How do you get a helical minibinder to grip a surface made mostly of loops, where nonpolar side chains sit among charges and exposed backbone groups? That is the problem posed by this site on a putative ATP/GTP-binding protein from Actinomycetes. All structures and outcomes here are computed predictions, with no experimental check.

Target sequence: MAQIAIEQMHLSAINIGIAPEPGPDSIGLVGMPVWMWAKNPNAHTVGPITESASAGGITVTATATVLDITWDMGDGTEVVCNTAGTPYKPEFGRKDSPDCGHTYRKSSAGQTDDAYTVTATSSWVITWSGAGQTGTIRLDGLNRSTQIRIGEAQVLVN

Starting binder: GNKFAEKIVEELKELKKELLEAFEKSPDIEEVLNKYEKEVEDLYFDAYMLFNAGGDVVSKKTKKELYENAEELVNIYLDYAELLKKLKQ

Folding the sequences together gives this model.
């Protein structure tokens, strides 16, 4: 019953928000802040979401929410964020993310496609109740990836 | 939003003008380079962060202005740094 309710939730990996922007037109820099967040978060990507399933006169109700998002940064570092992250805005300038960020120490040259592959994996906690019983289930492993390029800055003083 | 990025574009243009005037008025290239090094570097990286920012954060027009003015500023600085190097051997 709980498994049927969970399947009805249609839980999904987050859509990746990241600065510097992915793609061929953007190159970040070693030593500059990287910001990570869940882009356009919704009930299916971060929750909360509640579903019920019934059979044989018994109804089970389950509620799921994202507990954390683990960011594999592609450079050997994992960053565990217990928030959805803060979307970057220009007025933040060169500040570090207040809650979900990273700083690369090496350029992405030599990596596959000369880019770091960044993978966000969400971990969900699901609580359920029904027929005088309760339980807690973890759902891990929902993930999505993108690539970002990180270069080295030109040195003004030589 | 875009208002902050546009302010940085204006700061880039003003610093370019100030730097060129300083080189024009001073016979001491090294003194001008030392005086402006940190400000040029800081403003360049401020602009760099913004023109690589994602999506709808900064308009395409403003990203182009940030990139072009930041590149021009750095090129002025580096051209005079090269001139000083040649003068010293």
């Amino acid at each position: 019953m709980a498994q049927i309710a969970i399947e009805q939730m249609h839980l999904s990996a987050i859509n990746i928000g990241i600065a510097p922007e992915p793609g061929p037109d953007s190159i970040g820099l070693v030593g500059m802040p990287v910001w990570m967040w869940a882009k356009n978060p919704n009930a299916h990507t971060v929750g909360p979401i509640t579903e019920s399933a019934s059979a044989g006169g018994i109804t089970v109700t389950a509620t799921a929410t994202v507990l954390d998002i683990t960011w594999d940064m592609g450079d050997g570092t994992e960053v565990v964020c217990n928030t959805a992250g803060t979307p970057y805005k220009p007025e933040f300038g060169r500040k570090d993310s207040p809650d979900c960020g990273h700083t690369y120490r090496k350029s992405s040259a030599g990596q596959t496609d000369d880019a770091y592959t960044v993978t966000a994996t969400s971990s969900w906690v699901i609580t359920w109740s029904g027929a005088g019983q309760t339980g807690t289930i973890r759902l891990d492993g929902l993930n999505r990836s993108t690539q970002i390029r990180i270069g080295e800055a030109q040195v003004l003083v030589n | 939003g875009n208002k902050f990025a546009e302010k940085i574009v204006e700061e880039l243009k003003e610093l370019k003008k100030e730097l060129l005037e300083a080189f024009e008025k001073s016979p001491d290239i090294e003194e001008v380079l030392n005086k402006y090094e940190k400000e040029v570097e800081d403003l360049y990286f401020d602009a760099y962060m913004l023109f690589n920012a994602g999506g709808d954060v900064v308009s395409k027009k403003t990203k182009k202005e940030l990139y072009e003015n930041a590149e021009e500023l750095v090129n002025i600085y580096l051209d005079y740094a090269e001139l000083l190097k040649k003068l010293k051997q």

At the start, the binder's helix 2 supplies most of the interface. Its Phe45 and Met49 lie against target Met32 and nearby residues, its Asp42 and Asp46 form salt bridges with target Arg94, and its Asn52 pairs backbone to backbone with target Glu21. Each trial modifies the best design so far and is judged against it.

In trial 1, p.Phe4His + p.Tyr77Val is predicted to be about neutral for binding. In binder helix 1, Phe4 touches target Pro90 and Glu91, while histidine keeps only Glu91. In helix 3, valine gives up the tyrosine's contact with target Leu156, as do binder Val40 and Leu78. Neither aromatic ring seems essential here, but the starting design stays.

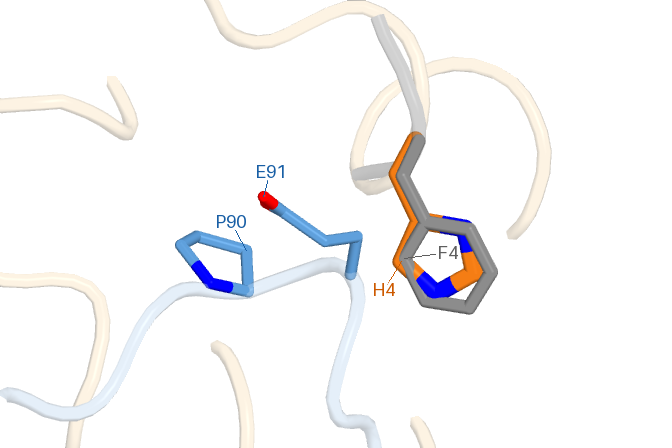
The p.Phe4His replacement, with the old side chain gray, the new one orange, and target Pro90 and Glu91 blue. These views use one predicted model apiece and draw its polar contacts as dashes; some don't hold up in repeat predictions, and the text doesn't count them.

In trial 2, the p.Glu37Tyr + p.Gly54Lys variant, modelled recognition of the target is far poorer. Binder Glu37, in helix 2, only grazes target Leu156 and Val157, and the loop residue Gly54 just brushes target Glu21. The variant cannot be placed reliably, so there are no new contacts to interpret. The loop may need glycine's backbone freedom, but that is a guess.

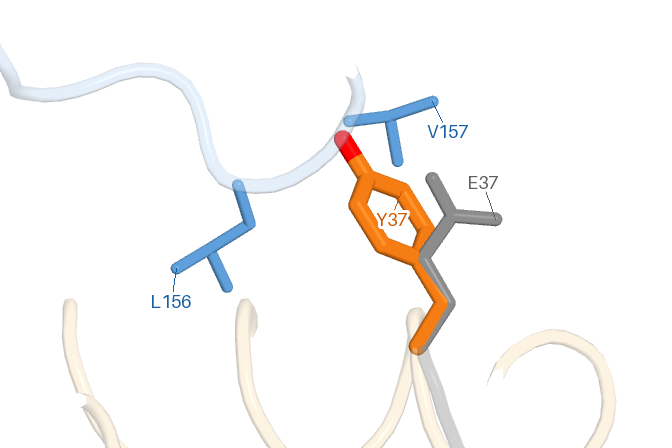
The p.Glu37Tyr replacement laid onto the earlier design's pose, beside target Leu156 and Val157.

If I had to sum up the prediction for trial 3, p.Leu50Arg + p.Ala53Ile, in a word, it'd be worse, and by a lot. Binder Leu50, in helix 2, rests on target Pro90, and Ala53, in the following loop, on target Tyr88. No dependable pose emerges afterward. A charge beside proline or a branched side chain in a tight space could each be responsible.

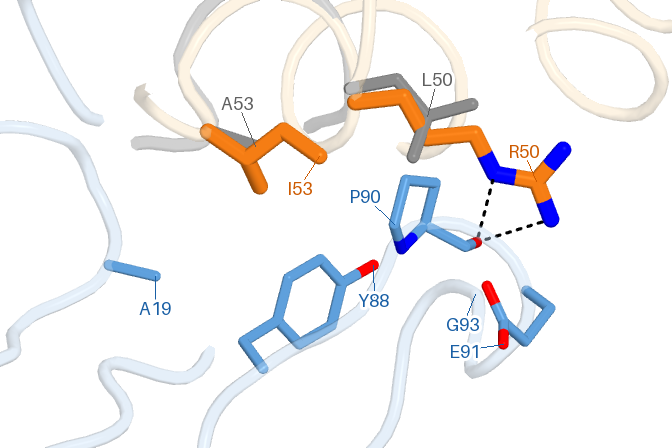
The p.Leu50Arg + p.Ala53Ile replacements with target Ala19, Tyr88, Pro90, Glu91 and Gly93.

With p.Glu37Lys + p.Leu50Phe installed in trial 4, the design is expected to be a much inferior binder. Binder Lys37 now packs against target Leu156 and hydrogen-bonds to its backbone, and Phe50 still meets target Pro90. However, binder Phe4 and Val58 lose Pro90, and binder Tyr48 loses its hydrogen bond to the target's Ile27 backbone. Perhaps the ring at position 50 crowds its neighbours off the proline.

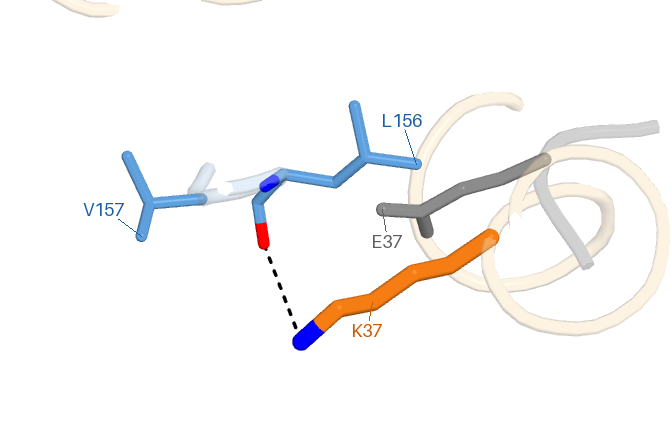
The p.Glu37Lys replacement beside target Leu156 and Val157.

In trial 5, p.Tyr48Gln + p.Ala53Leu probably leaves the binder holding on less tightly, going by the prediction. In helix 2, Gln48 keeps the tyrosine's contact with target Leu29 but drops the bond to the Ile27 backbone. Leu53 reaches target Pro90 as well as Tyr88, yet binder Gly55 loses its backbone bond to target Glu21, and binder Val58 leaves Pro90. I suspect the added bulk displaces the loop.

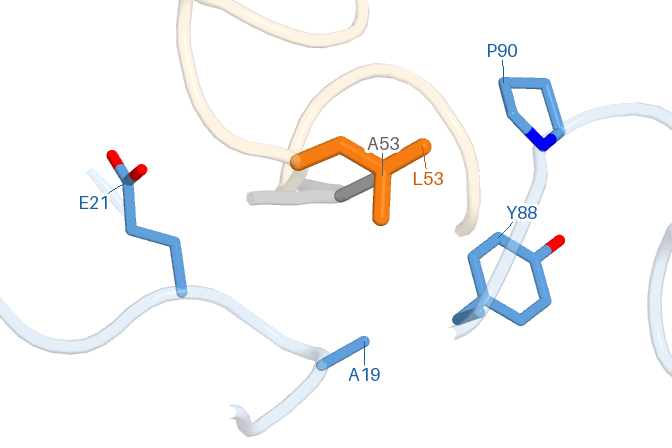
The p.Ala53Leu replacement among target Ala19, Glu21, Tyr88 and Pro90.

Trial 6, p.Leu50Phe + p.Leu78Gln, is computed to be unfavorable for binding. In helix 3, Gln78 retains the leucine's contact with target Leu156 and adds hydrogen bonds to the backbone of Val155 and Val157. Binder Phe50 touches target Gly93 as well as Pro90, while the hydrogen bonds from binder Asp42 to target Arg94 and binder Tyr48 to target Ile27 disappear. Both Phe50 variants fare badly, which casts suspicion on the ring without isolating it.

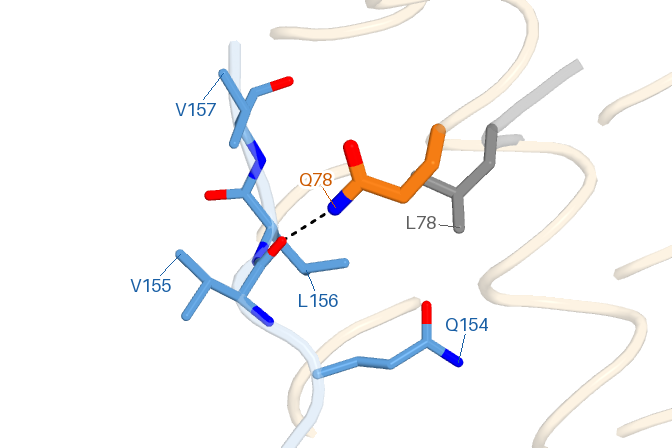
The p.Leu78Gln replacement alongside target Gln154, Val155, Leu156 and Val157.

In the p.Val40Leu + p.Ala53Trp variant of trial 7, predicted recognition falls far below that of the best design so far. Beforehand, Val40 in binder helix 2 contacts target Leu156, and Ala53 contacts target Tyr88. Afterward, the binder's placement is uncertain. An indole may simply not fit where a methyl group sits.

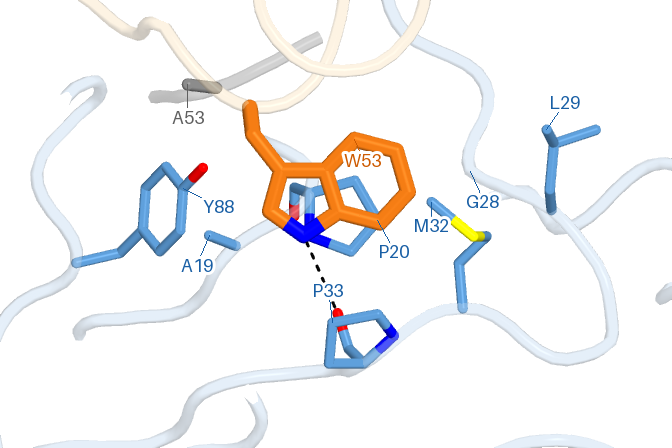
The p.Ala53Trp replacement with target residues including Ala19, Met32, Pro33 and Tyr88.

My short verdict on the prediction for trial 8, p.Met49Leu + p.Ala53Met, is much worse. Binder Met49 nestles among target Met32, Pro33, Tyr88 and Arg94, with Ala53 sharing Tyr88. The variant has no trustworthy pose. Branched leucine may fail to follow methionine's flexible path, though enlarging position 53 could explain the result by itself.

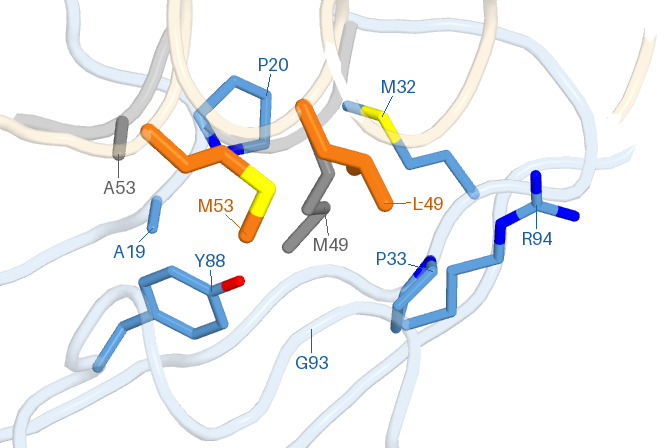
The p.Met49Leu + p.Ala53Met replacements with target residues including Met32, Pro33, Tyr88 and Arg94.

With p.Phe45Leu installed in trial 9, the design is predicted to be a superior binder. The phenylalanine touches target Leu29, Met32, Arg94 and Ala153, whereas leucine keeps only Arg94, so the contacts don't explain the gain. A smaller side chain may let helix 2 settle more comfortably. This replacement is carried forward.

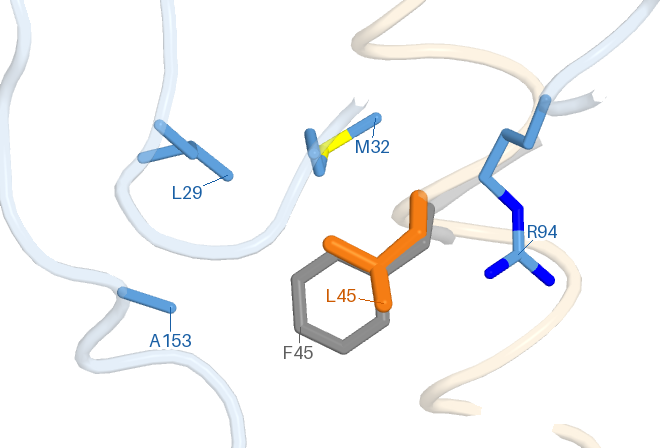
The p.Phe45Leu replacement among target Leu29, Met32, Arg94 and Ala153.

In trial 10, p.Gly1Arg + p.Ala53Met is expected to leave the binder attached far less tightly. At the binder's N-terminus, arginine loses the glycine's backbone hydrogen bond to target Glu91 and finds no lasting partner. Met53 adds target Pro20 to the alanine's current contacts, Ala19 and Tyr88, but binder Asp42 loses its backbone bond to target Arg94. Once again, a larger residue 53 accompanies a poorer result.

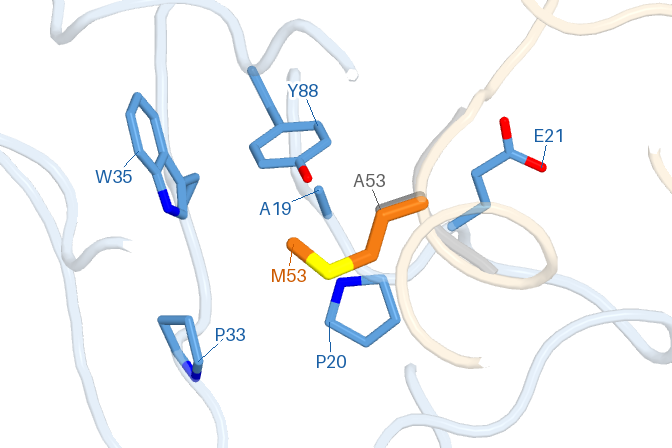
The p.Ala53Met replacement with target residues including Ala19, Pro20 and Tyr88.

Trial 11, p.Phe4Asn + p.Leu78Lys, is modelled as favorable for binding. Asn4 preserves the contacts with target Pro90 and Glu91. Binder Leu78 by now only skims target Gln154 and Val155, whereas lysine hydrogen-bonds to the Val155 backbone and lies against Leu156. A long chain with a polar tip plausibly suits that mix of exposed backbone and hydrocarbon. Binder Asp56 also gains a salt bridge to target Lys39. Both replacements are kept, and their contributions can't be separated.

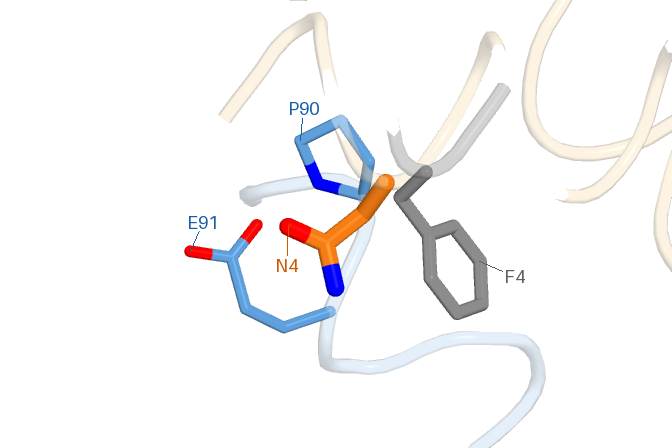
The p.Phe4Asn replacement beside target Pro90 and Glu91.

In the p.Leu50Ala + p.Phe51Ala variant of trial 12, computed recognition improves on the best design so far. Ala50 keeps target Pro90 while giving up Tyr88. Next door, Phe51 hardly reaches target Ser26, but Ala51 hydrogen-bonds to it through its own backbone. Binder Tyr44 gains target Ala153 and Gln154, although binder Tyr48 loses its bond to target Ile27. Trimming the pair may let helix 2 seat better, and both replacements go forward.

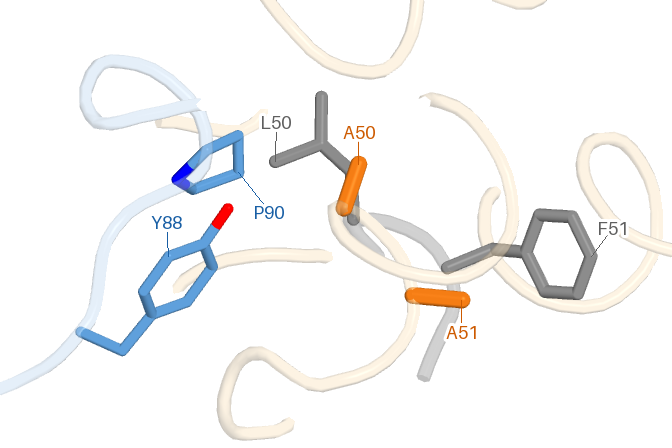
The p.Leu50Ala + p.Phe51Ala replacements with target Tyr88 and Pro90.

In a word, the prediction for trial 13, p.Asn52Trp + p.Lys78Gly, is worse. At the end of helix 2, Trp52 keeps the asparagine's contacts with target Ala19, Pro20 and Glu21 and adds others, including Leu29, Met32 and Pro33. Gly78 forfeits the lysine's hydrogen bond, which in the best design so far goes to target Gln154. Either that loss outweighs the new packing or the tryptophan is itself a poor fit.

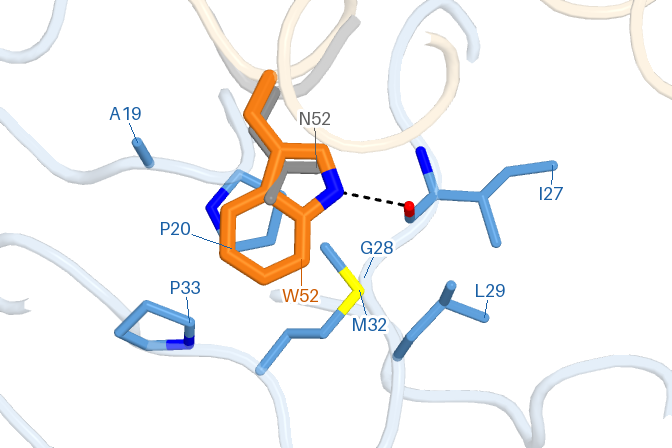
The p.Asn52Trp replacement with target residues including Ala19, Pro20, Leu29 and Met32.

With p.Leu45Val installed in trial 14, the design is expected to be an inferior binder. Leucine at this stage touches target Met32 and Arg94, and so does valine, so the local contacts offer no explanation. Farther off, binder Gly1 loses its bond to target Glu91. Since leucine also beats phenylalanine, I infer a preference for intermediate size, perhaps reinforced by valine's low helix propensity.

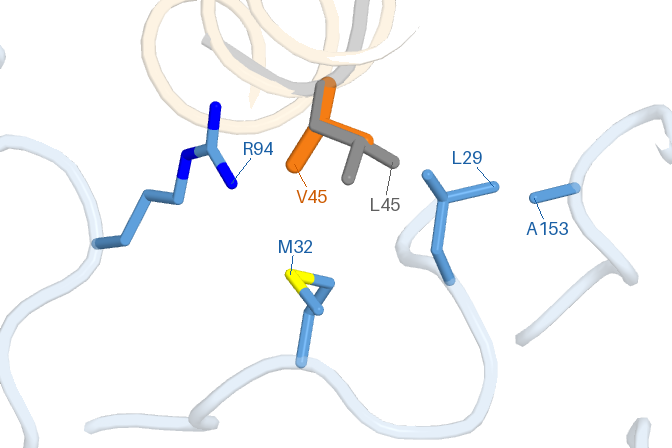
The p.Leu45Val replacement among target Leu29, Met32, Arg94 and Ala153.

In trial 15, p.Tyr48Ser + p.Lys60Gln probably leaves binding about as tight, according to the prediction. Ser48 keeps target Leu29 but loses Ile27. In binder helix 3, Gln60 lies against target Asp25 as the lysine does and adds a hydrogen bond to it. The effects may be small or may cancel, and neither replacement is kept.

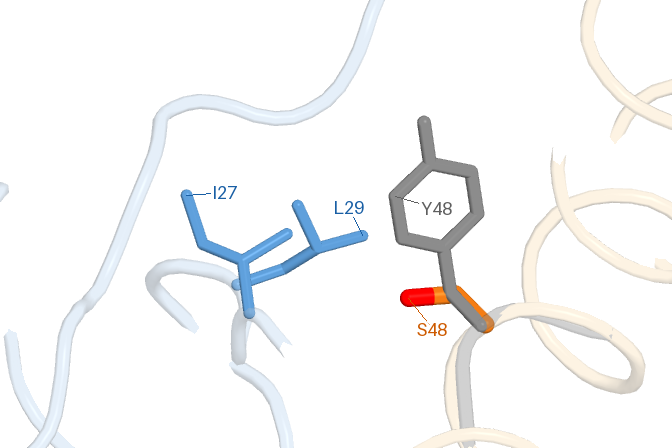
The p.Tyr48Ser replacement beside target Ile27 and Leu29.

Trial 16, p.Asp42Gly, is predicted to be roughly neutral for binding. Glycine gives up the salt bridge and scarcely meets target Arg94, while binder Tyr77 gains a hydrogen bond to target Asn158. The bridge looks dispensable, possibly because binder Asp46 pairs with the same arginine. The replacement is not adopted.

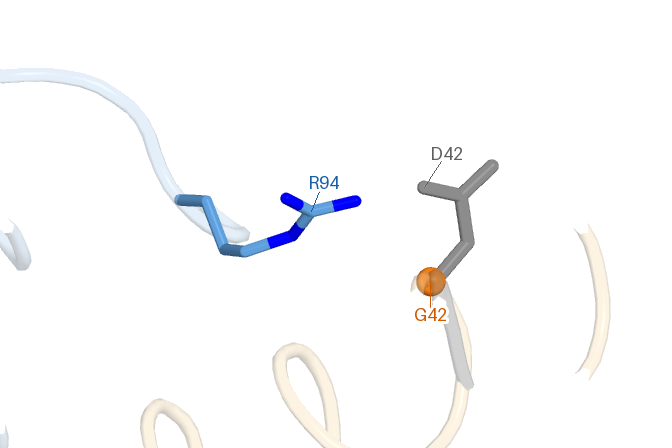
The p.Asp42Gly replacement beside target Arg94.

The best design overall is the one from trial 12, carrying p.Phe4Asn + p.Phe45Leu + p.Leu50Ala + p.Phe51Ala + p.Leu78Lys. It ranks far above the start, and its interface is predicted with confidence.

Final binder: GNKNAEKIVEELKELKKELLEAFEKSPDIEEVLNKYEKEVEDLYLDAYMAANAGGDVVSKKTKKELYENAEELVNIYKDYAELLKKLKQ

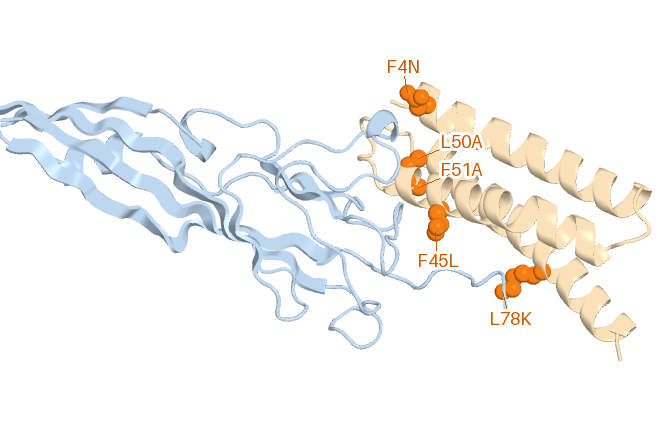
The whole final complex, with the target pale blue, the binder pale orange, and side chains that differ from the start as orange spheres.

So what does this target want? The predictions favor an interface carried by binder helix 2, with moderately sized nonpolar side chains at its centre. Leu45, against target Met32 and Arg94, is the best-supported choice because it is tested alone. Flexible Met49 reaches the same residues plus target Pro33 and Tyr88. Alanine is favored at binder positions 50, 51 and 53, though that evidence comes from paired replacements.

Around this centre, the favored design supplies polar partners. Binder Asp42 and Asp46 face target Arg94, binder Asn52, Gly55 and Lys63 engage target Glu21, and binder Gly1 and Asn4 bond to target Glu91. Binder Tyr44, Glu71 and Lys78 hydrogen-bond to target Gln154, while binder Val40, Val74 and Tyr77 cover target Leu156.

Binder positions 4, 42, 48, 60 and 77 appear to tolerate some change. The predictions argue against enlarging Ala53, putting phenylalanine or arginine at position 50, or swapping Leu45 for phenylalanine or valine. They also caution against chasing extra contacts, since several variants that gain them still rank lower.